# A minibinder against a bacterial PemK/MazF family toxin

The starting design is a helical minibinder of 82 residues that sits against strands and loops of a bacterial PemK/MazF family toxin, part of a type II toxin-antitoxin system. All structures and changes in binding described here are computed predictions, not laboratory measurements.

Target sequence: MICEAWDVVAVPFPFSDRPGAKRRPALVLSRKPFNAAGHAVMAMITTKAAPPWPGDHALQNVGAAGLRVPCLVRLKLFTLDGRLLQKRLGRLSAPDRSEVTAALRTHLAL

Starting binder sequence: SESREELAERYLEKIIEILYEYTAEEDEEKAERVESEVRSLVRSGRFREARRVFEEKAGEIVIAAKAYDKAMRLLDALIRLQ

This is the structural model for those sequences.
């Protein structure tokens, strides 16, 4: 599939297509035209807050993201081959997008 | 046709697949303990206990909402095989 910015997607962990690979939610940051070229840029989503990272954002609306427990977006960024994306779980709410945008502008050289 | 035991085993494997697909890395050890307990209970025909254990212990670690709901429906289906 070709994901869009702000999609929350399931990704394999470790990043492979082996049978039995575990899956984790990740936040798509790159826009659809970029993603169509075959790779997407993502931020980690985690339930484990400690130890905190600069720019951690606790999701205000986990349900919109397709999640059911408290989760945060961490500025642990990575690029993944789009063929490894498993499933769209949901999409960040507008308030959560705003907070992640602010964190990215604060901590990355944008 | 598929026997009750074969169907129960197939449902069990789907439940365990869900447990590991959507568990955060930091909860992997908890997931392994839940897997072991749920497998033992299902293979002993103790389906209501398996559902209780999953709900009590996997509820905090399976983070994808639709996946969790599917696992609970499979556990309910196991109970209906009794």
């Amino acid at each position: 599939m070709i994901c869009e910015a702000w999609d929350v997607v399931a990704v394999p962990f470790p990043f492979s297509d082996r049978p039995g690979a575990k899956r984790r939610p990740a936040l798509v940051l790159s826009r659809k035209p970029f993603n169509a070229a075959g790779h997407a840029v993502m931020a980690m989503i985690t339930t484990k807050a400690a130890p905190p990272w600069p720019g951690d954002h606790a999701l205000q609306n986990v349900g919109a993201a397709g999640l059911r427990v408290p989760c945060l977006v961490r500025l642990k960024l990575f690029t993944l081959d789009g063929r490894l994306l498993q499933k769209r779980l949901g999409r960040l709410s507008a308030p959560d997008r705003s907070e992640v945008t602010a964190a990215l502008r604060t901590h990355l050289a944008l | 046709s598929e026997s009750r035991e074969e169907l129960a085993e197939r449902y069990l494997e789907k439940i365990i697949e869900i447990l590991y697909e959507y568990t955060a890395e930091e909860d992997e050890e908890k997931a392994e303990r839940v897997e072991s307990e749920v497998r033992s209970l299902v293979r002993s025909g103790r389906f209501r206990e398996a559902r209780r254990v999953f709900e009590e212990k996997a509820g905090e670690i399976v983070i994808a909402a639709k996946a969790y709901d599917k696992a609970m429906r499979l556990l309910d289906a196991l109970i209906r095989l009794q």

The binder meets the target mainly through two loops and the helix ends beside them. At the end of helix 1, binder E21 forms a backbone hydrogen bond and a salt bridge with target R23. The acidic loop that follows, together with the start of helix 2, reaches target F13, K22, R24, T47 and K48.

The other loop joins helices 3 and 4. Here binder I63 rests against target P25 and V69, and the backbones of binder I63 and A65 pair with those of target R68 and G66. Binder G59, V62 and Y68 also gather around target R68.

Each variant is built on and compared with the parent sequence, meaning the best design up to that point.

## The two loops and their flanking helices

The first variant combines Y20R, Y22F and V62F, and the calculation strongly disfavors it. In the parent, both helix 1 tyrosines only graze the target, while binder V62 hydrogen bonds to target R68 through its backbone. The variant has no reliable pose. An arginine near target K22 could be repelled, or phenylalanine could crowd the loop at position 62, but the effects cannot be separated.

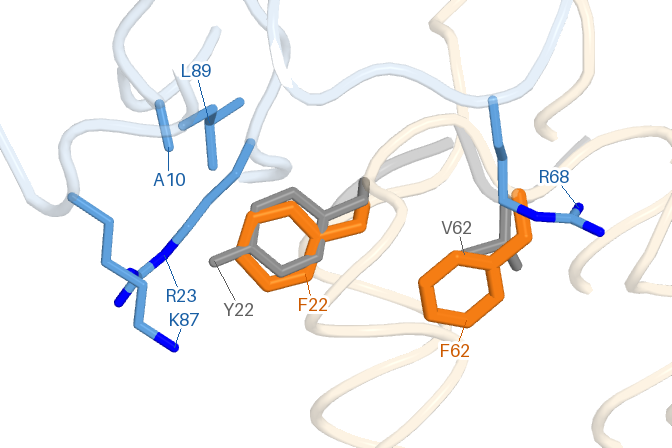
Y22F and V62F are shown near target A10, R23, R68, K87 and L89, with old side chains in gray, new ones in orange and target residues in blue. Each close-up shows one of several predicted models, with close polar atoms joined by dashes; the text goes by what most predictions agree on, which may be fewer bonds.

With E21Y, A24W and E25M, predicted binding is weaker. The edits remove the charge that pairs with target R23, replace the glutamate lying against target F13, and put a large ring where alanine lightly meets target R24 and T47. The new contacts are uncertain. Added bulk and the loss of negative charge beside a basic surface are both plausible costs.

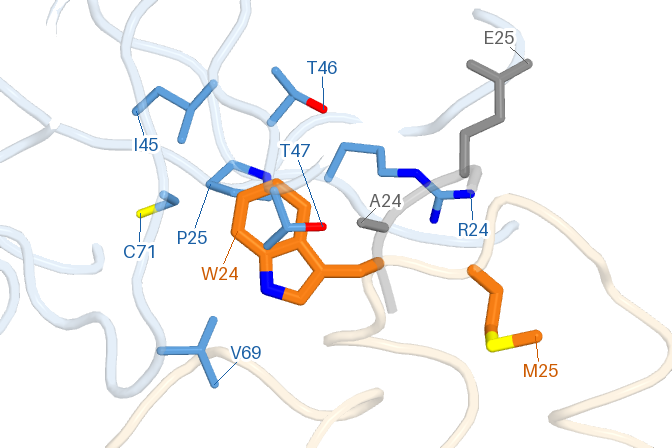
A24W and E25M are shown with target residues including R24, P25, T47 and V69.

## Helices 3 and 4 beside target G66, L67 and R68

G59W on its own is disfavored. The parent's glycine sits in helix 3 and offers a backbone hydrogen bond to target R68. Tryptophan could make the same bond in principle, but its ring may obstruct the arginine's approach. The variant is not placed well enough to check this.

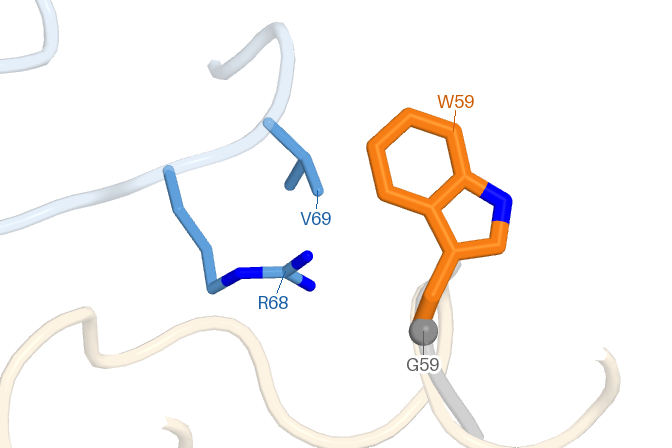
G59W is shown beside target R68 and V69.

A65G also weakens predicted binding. At the start of helix 4, binder A65 pairs its backbone with target G66 and lies against target L67. No dependable pose emerges with glycine, which lacks the methyl group and may loosen the helix end that presents this backbone.

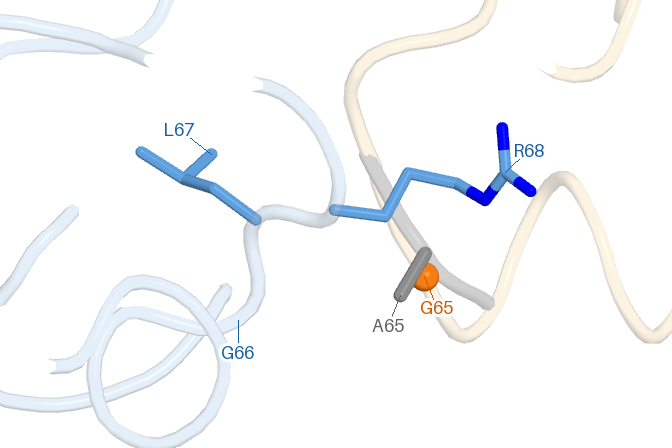
A65G is shown with target G66, L67 and R68.

The calculation disfavors G59D. An aspartate near target R68 might seem a natural addition to the glycine's backbone hydrogen bond, yet the binder's placement becomes uncertain. Since both an aromatic and an acid fare worse here, position 59 probably depends on the small size or backbone freedom of glycine.

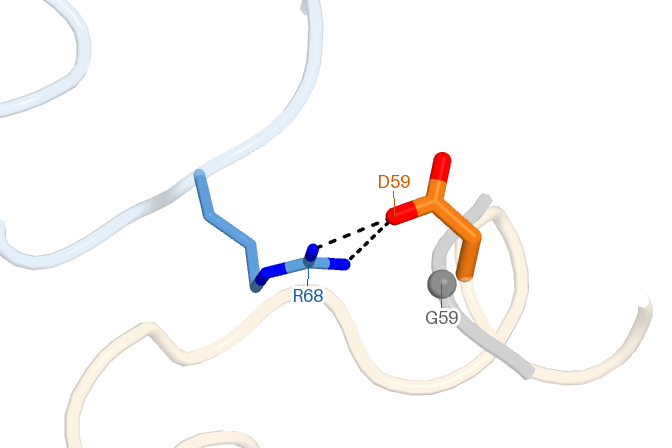
G59D is shown next to target R68.

A65S leaves predicted binding about the same, and the parent is retained. Serine keeps the backbone bond with target G66 and trades packing against target L67 for a hydrogen bond to that residue's backbone. Elsewhere, binder Y22 settles against target A10. Set beside the glycine result, this suggests that a small side chain is useful at position 65 and can be polar.

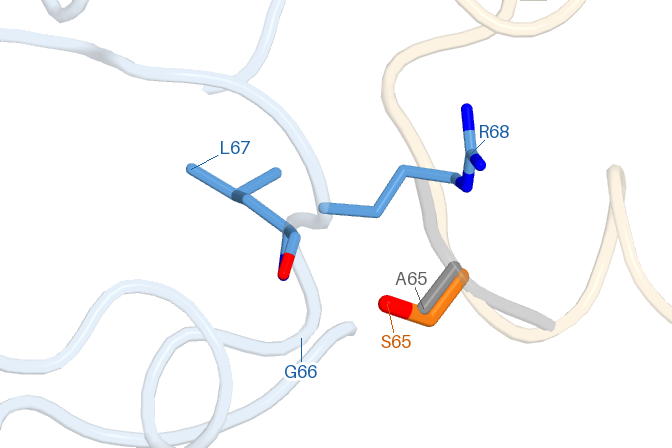
A65S is shown against target G66, L67 and R68.

## The loops around target F13, P25 and T47

Predicted binding is much weaker for A24I, V62A and A64K together. Both parent alanines make only glancing contact, A24 with target R24 and T47, and A64 with target G66, R68 and L89. The variant cannot be placed reliably. Larger residues may not fit these spots, lysine may be repelled by target R68, or losing valine may unsettle the backbone that bonds to that arginine.

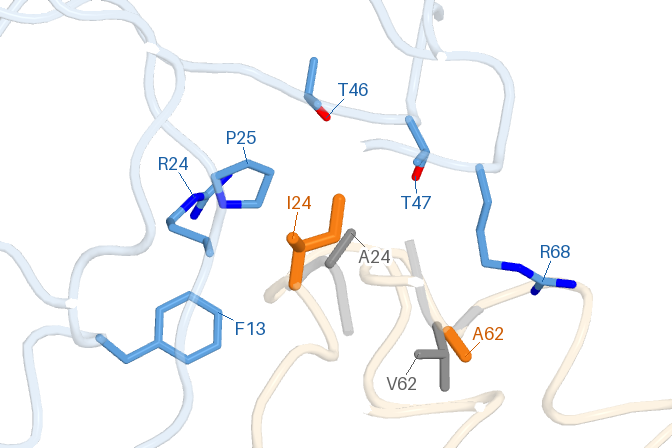
A24I and V62A are shown with target residues including F13, R24, T47 and R68.

A variant carrying E26T, D27S and I63D is disfavored. In the parent, E26 hydrogen bonds to target T47 and leans on target K48, D27 has no lasting contact, and I63 covers target P25 and V69. Placing a charged aspartate against that nonpolar patch is a likely penalty, although the pose is unresolved and the other edits may contribute.

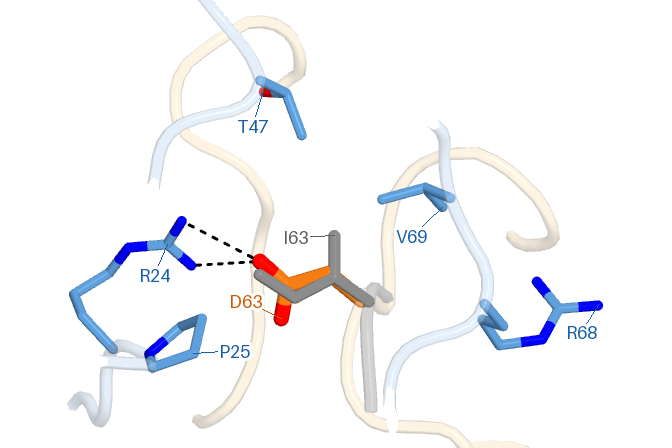
I63D is shown among target R24, P25, T47, R68 and V69.

Pairing E25Y with G59W gives weaker predicted binding. Tyrosine could in principle stack on target F13, where the parent's glutamate rests, but there is no trustworthy pose to show it. G59W is already disfavored alone, so the result says only that E25Y does not rescue it.

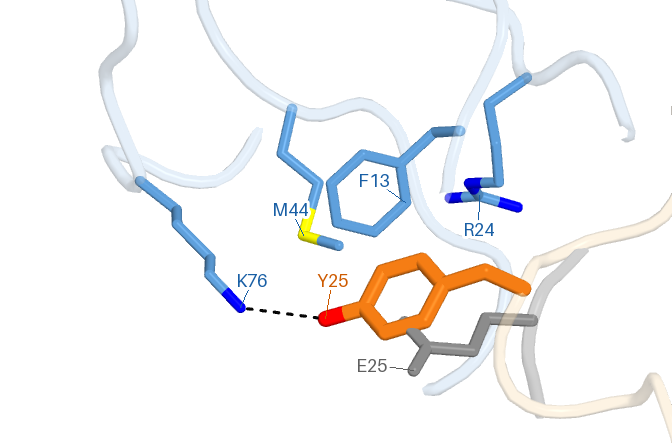
E25Y is shown with target F13, R24, M44 and K76.

E26Y with E28P makes little difference to the calculation, and neither edit is carried forward. Binder position 26 leaves target T47 and K48 to lay its new ring against target F13. Proline in helix 2 gives up the glutamate's packing and salt bridge with target K22. Meanwhile, binder A24 and E25 gain hydrogen bonds to target R24 and T46 respectively, and binder I63 reaches target T47. The loop appears able to exchange one set of contacts for another of similar value.

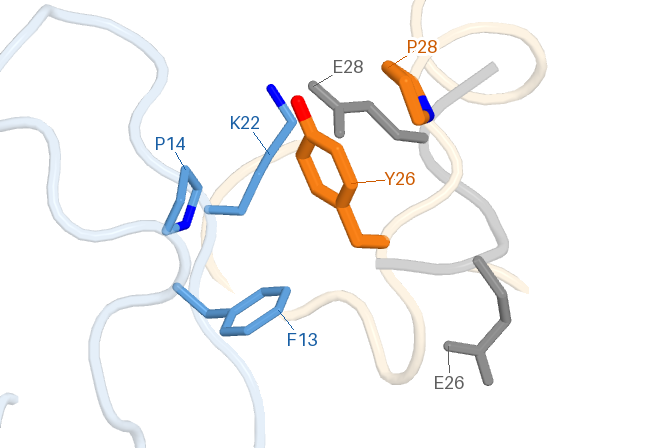
E26Y and E28P are shown near target F13, P14 and K22, with the old binder laid onto the new pose.

## Helix 4 against target R68

Y68Q is strongly disfavored. The parent's tyrosine lies against target R68, and with glutamine the binder has no well-defined placement. An aromatic ring offers arginine a broad surface and possible cation-π attraction, which a flexible amide cannot match. As this is a single edit, it points directly to the importance of that side chain.

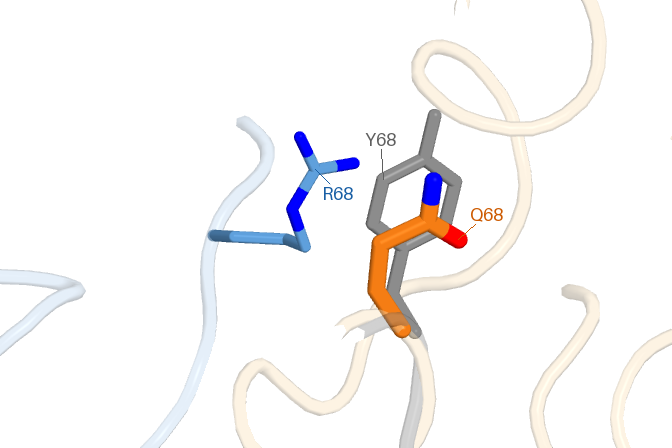
Binder edit Y68Q is shown beside target R68.

With Y68W, predicted binding is essentially unchanged, so the parent keeps its tyrosine. Tryptophan rests against target R68 as tyrosine does. The position seems to need an aromatic face, with no evident benefit from a larger one.

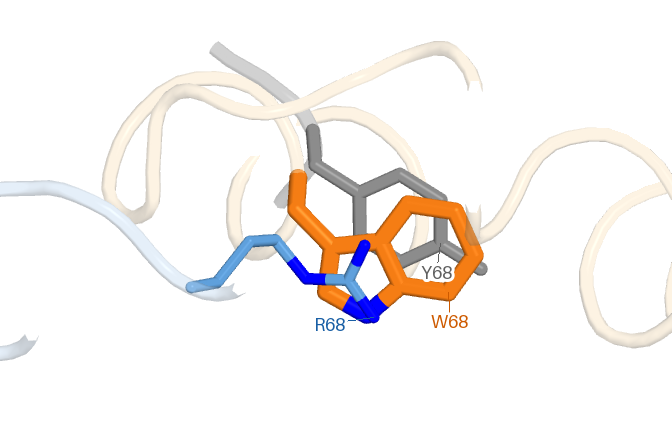
Binder edit Y68W is shown beside target R68.

## The target segment from K22 to P25 and its neighbors

E17M and E21Q together are favored by the calculation, and this variant becomes the parent sequence. Both edits lie in helix 1, where position 17 has no persistent target contact before or after. Binder Q21 keeps the backbone pairing with target R23 but loses the packing and salt bridge. Binder Y20 and T23 gain backbone hydrogen bonds to target K22, and binder I63 gains contact with target T47.

The salt bridge is therefore dispensable in this setting. Glutamine may let the helix end settle closer to target K22, or methionine may act through the helix itself, but neither edit is tested alone.

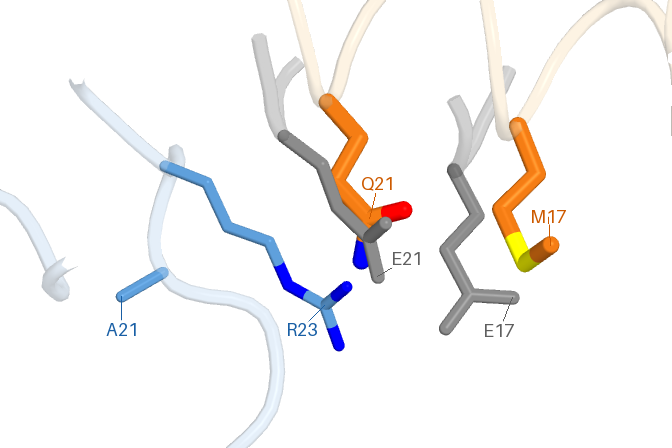
E21Q and E17M are shown with target A21 and R23.

I63F strengthens predicted binding and is carried forward. Isoleucine in this loop position touches target P25, T47 and V69, whereas phenylalanine lies along target R23, R24 and P25. The backbone pairing with target R68 remains. A flat ring probably makes better use of the surface formed by the proline and the nonpolar parts of the arginines.

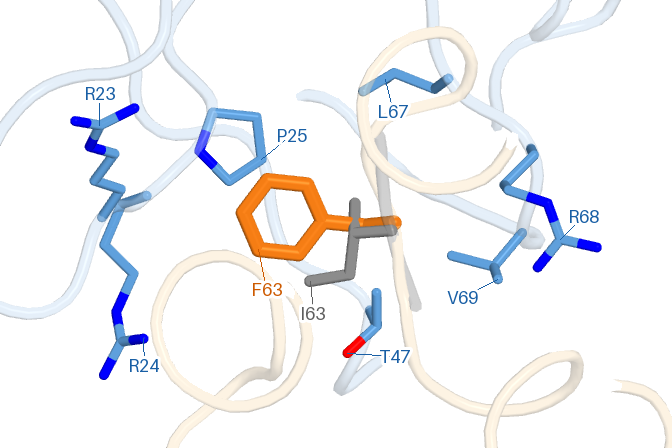
I63F is shown among target R23, R24, P25, T47, L67, R68 and V69.

For V62D with A65I, predicted binding is far weaker. In the parent, both positions bond through their backbones, V62 to target R68 and A65 to target G66, and the variant yields no credible pose of its own. Branched isoleucine may be too large where alanine and serine fit, or aspartate may disturb the loop. Every variant that replaces V62 is strongly disfavored, though always in company with other edits.

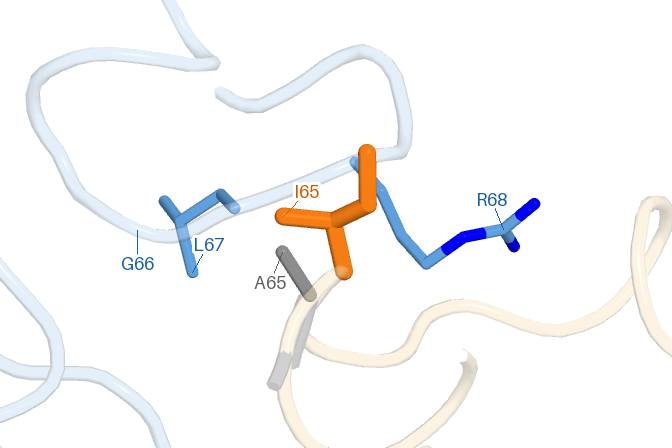
A65I is shown near target G66, L67 and R68, with the variant laid onto the earlier design's pose.

The calculation favors Y20F, E25D and F63W in combination, and all three are kept. Binder F20 retains the backbone hydrogen bond to target K22, which needs no tyrosine hydroxyl. D25 preserves the salt bridge that the parent's E25 makes with target R24, while its packing shifts from target F13 to K22. W63 holds the phenylalanine's contacts and extends to target L67.

Nearby, binder T23 adds a hydrogen bond to target K22, and binder D27 and E28 gain salt bridges with target K48 and K22 respectively. Wider aromatic coverage and better charge pairing could both contribute, so no single edit can take the credit.

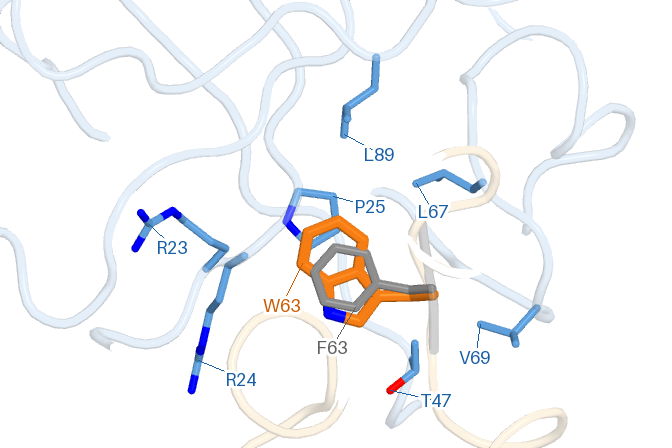
F63W is shown among target R23, R24, P25, T47, L67, V69 and L89.

## The interface as a whole

This last variant ranks best overall. It differs from the start by E17M, Y20F, E21Q, E25D and I63W, its interface is modelled with confidence, and its predicted binding is much stronger.

Final binder sequence: SESREELAERYLEKIIMILFQYTADEDEEKAERVESEVRSLVRSGRFREARRVFEEKAGEIVWAAKAYDKAMRLLDALIRLQ

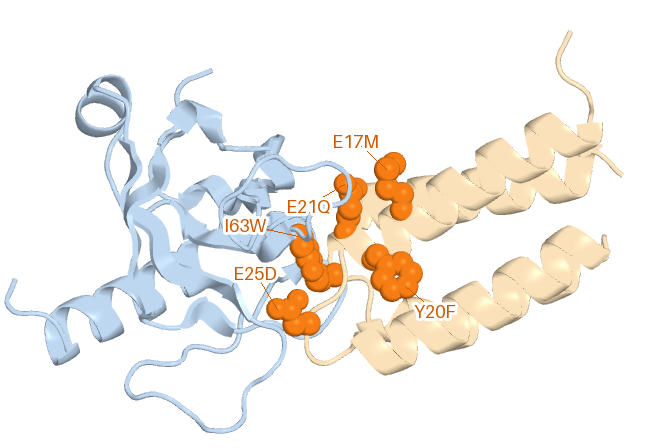
The whole final complex is shown with the target in pale blue, the binder in pale orange and the side chains that differ from the start as orange spheres.

The predictions favor a binder that pairs its backbone with the target at binder positions 21, 63 and 65, meeting target R23, R68 and G66. Aromatic side chains support this arrangement. Position 63 suits a large ring over target R23 to P25, with phenylalanine favored on its own and tryptophan present in the best combination. Position 68 suits tyrosine or tryptophan against target R68. Close by, the preference is for glycine at 59 and alanine or serine at 65, and valine at 62 is prudent to keep.

On the other side, the favored design has glutamine at binder position 21, a hydrogen-bonding threonine at 23, and acids at 25, 27 and 28 facing target R24, K48 and K22. The clearest things to avoid are losing the ring at binder position 68, tryptophan or aspartate at 59, and glycine at 65. With less certainty, because the edits come in groups, the predictions also argue against a charge at 63 and bulky side chains at 24, 64 or 65.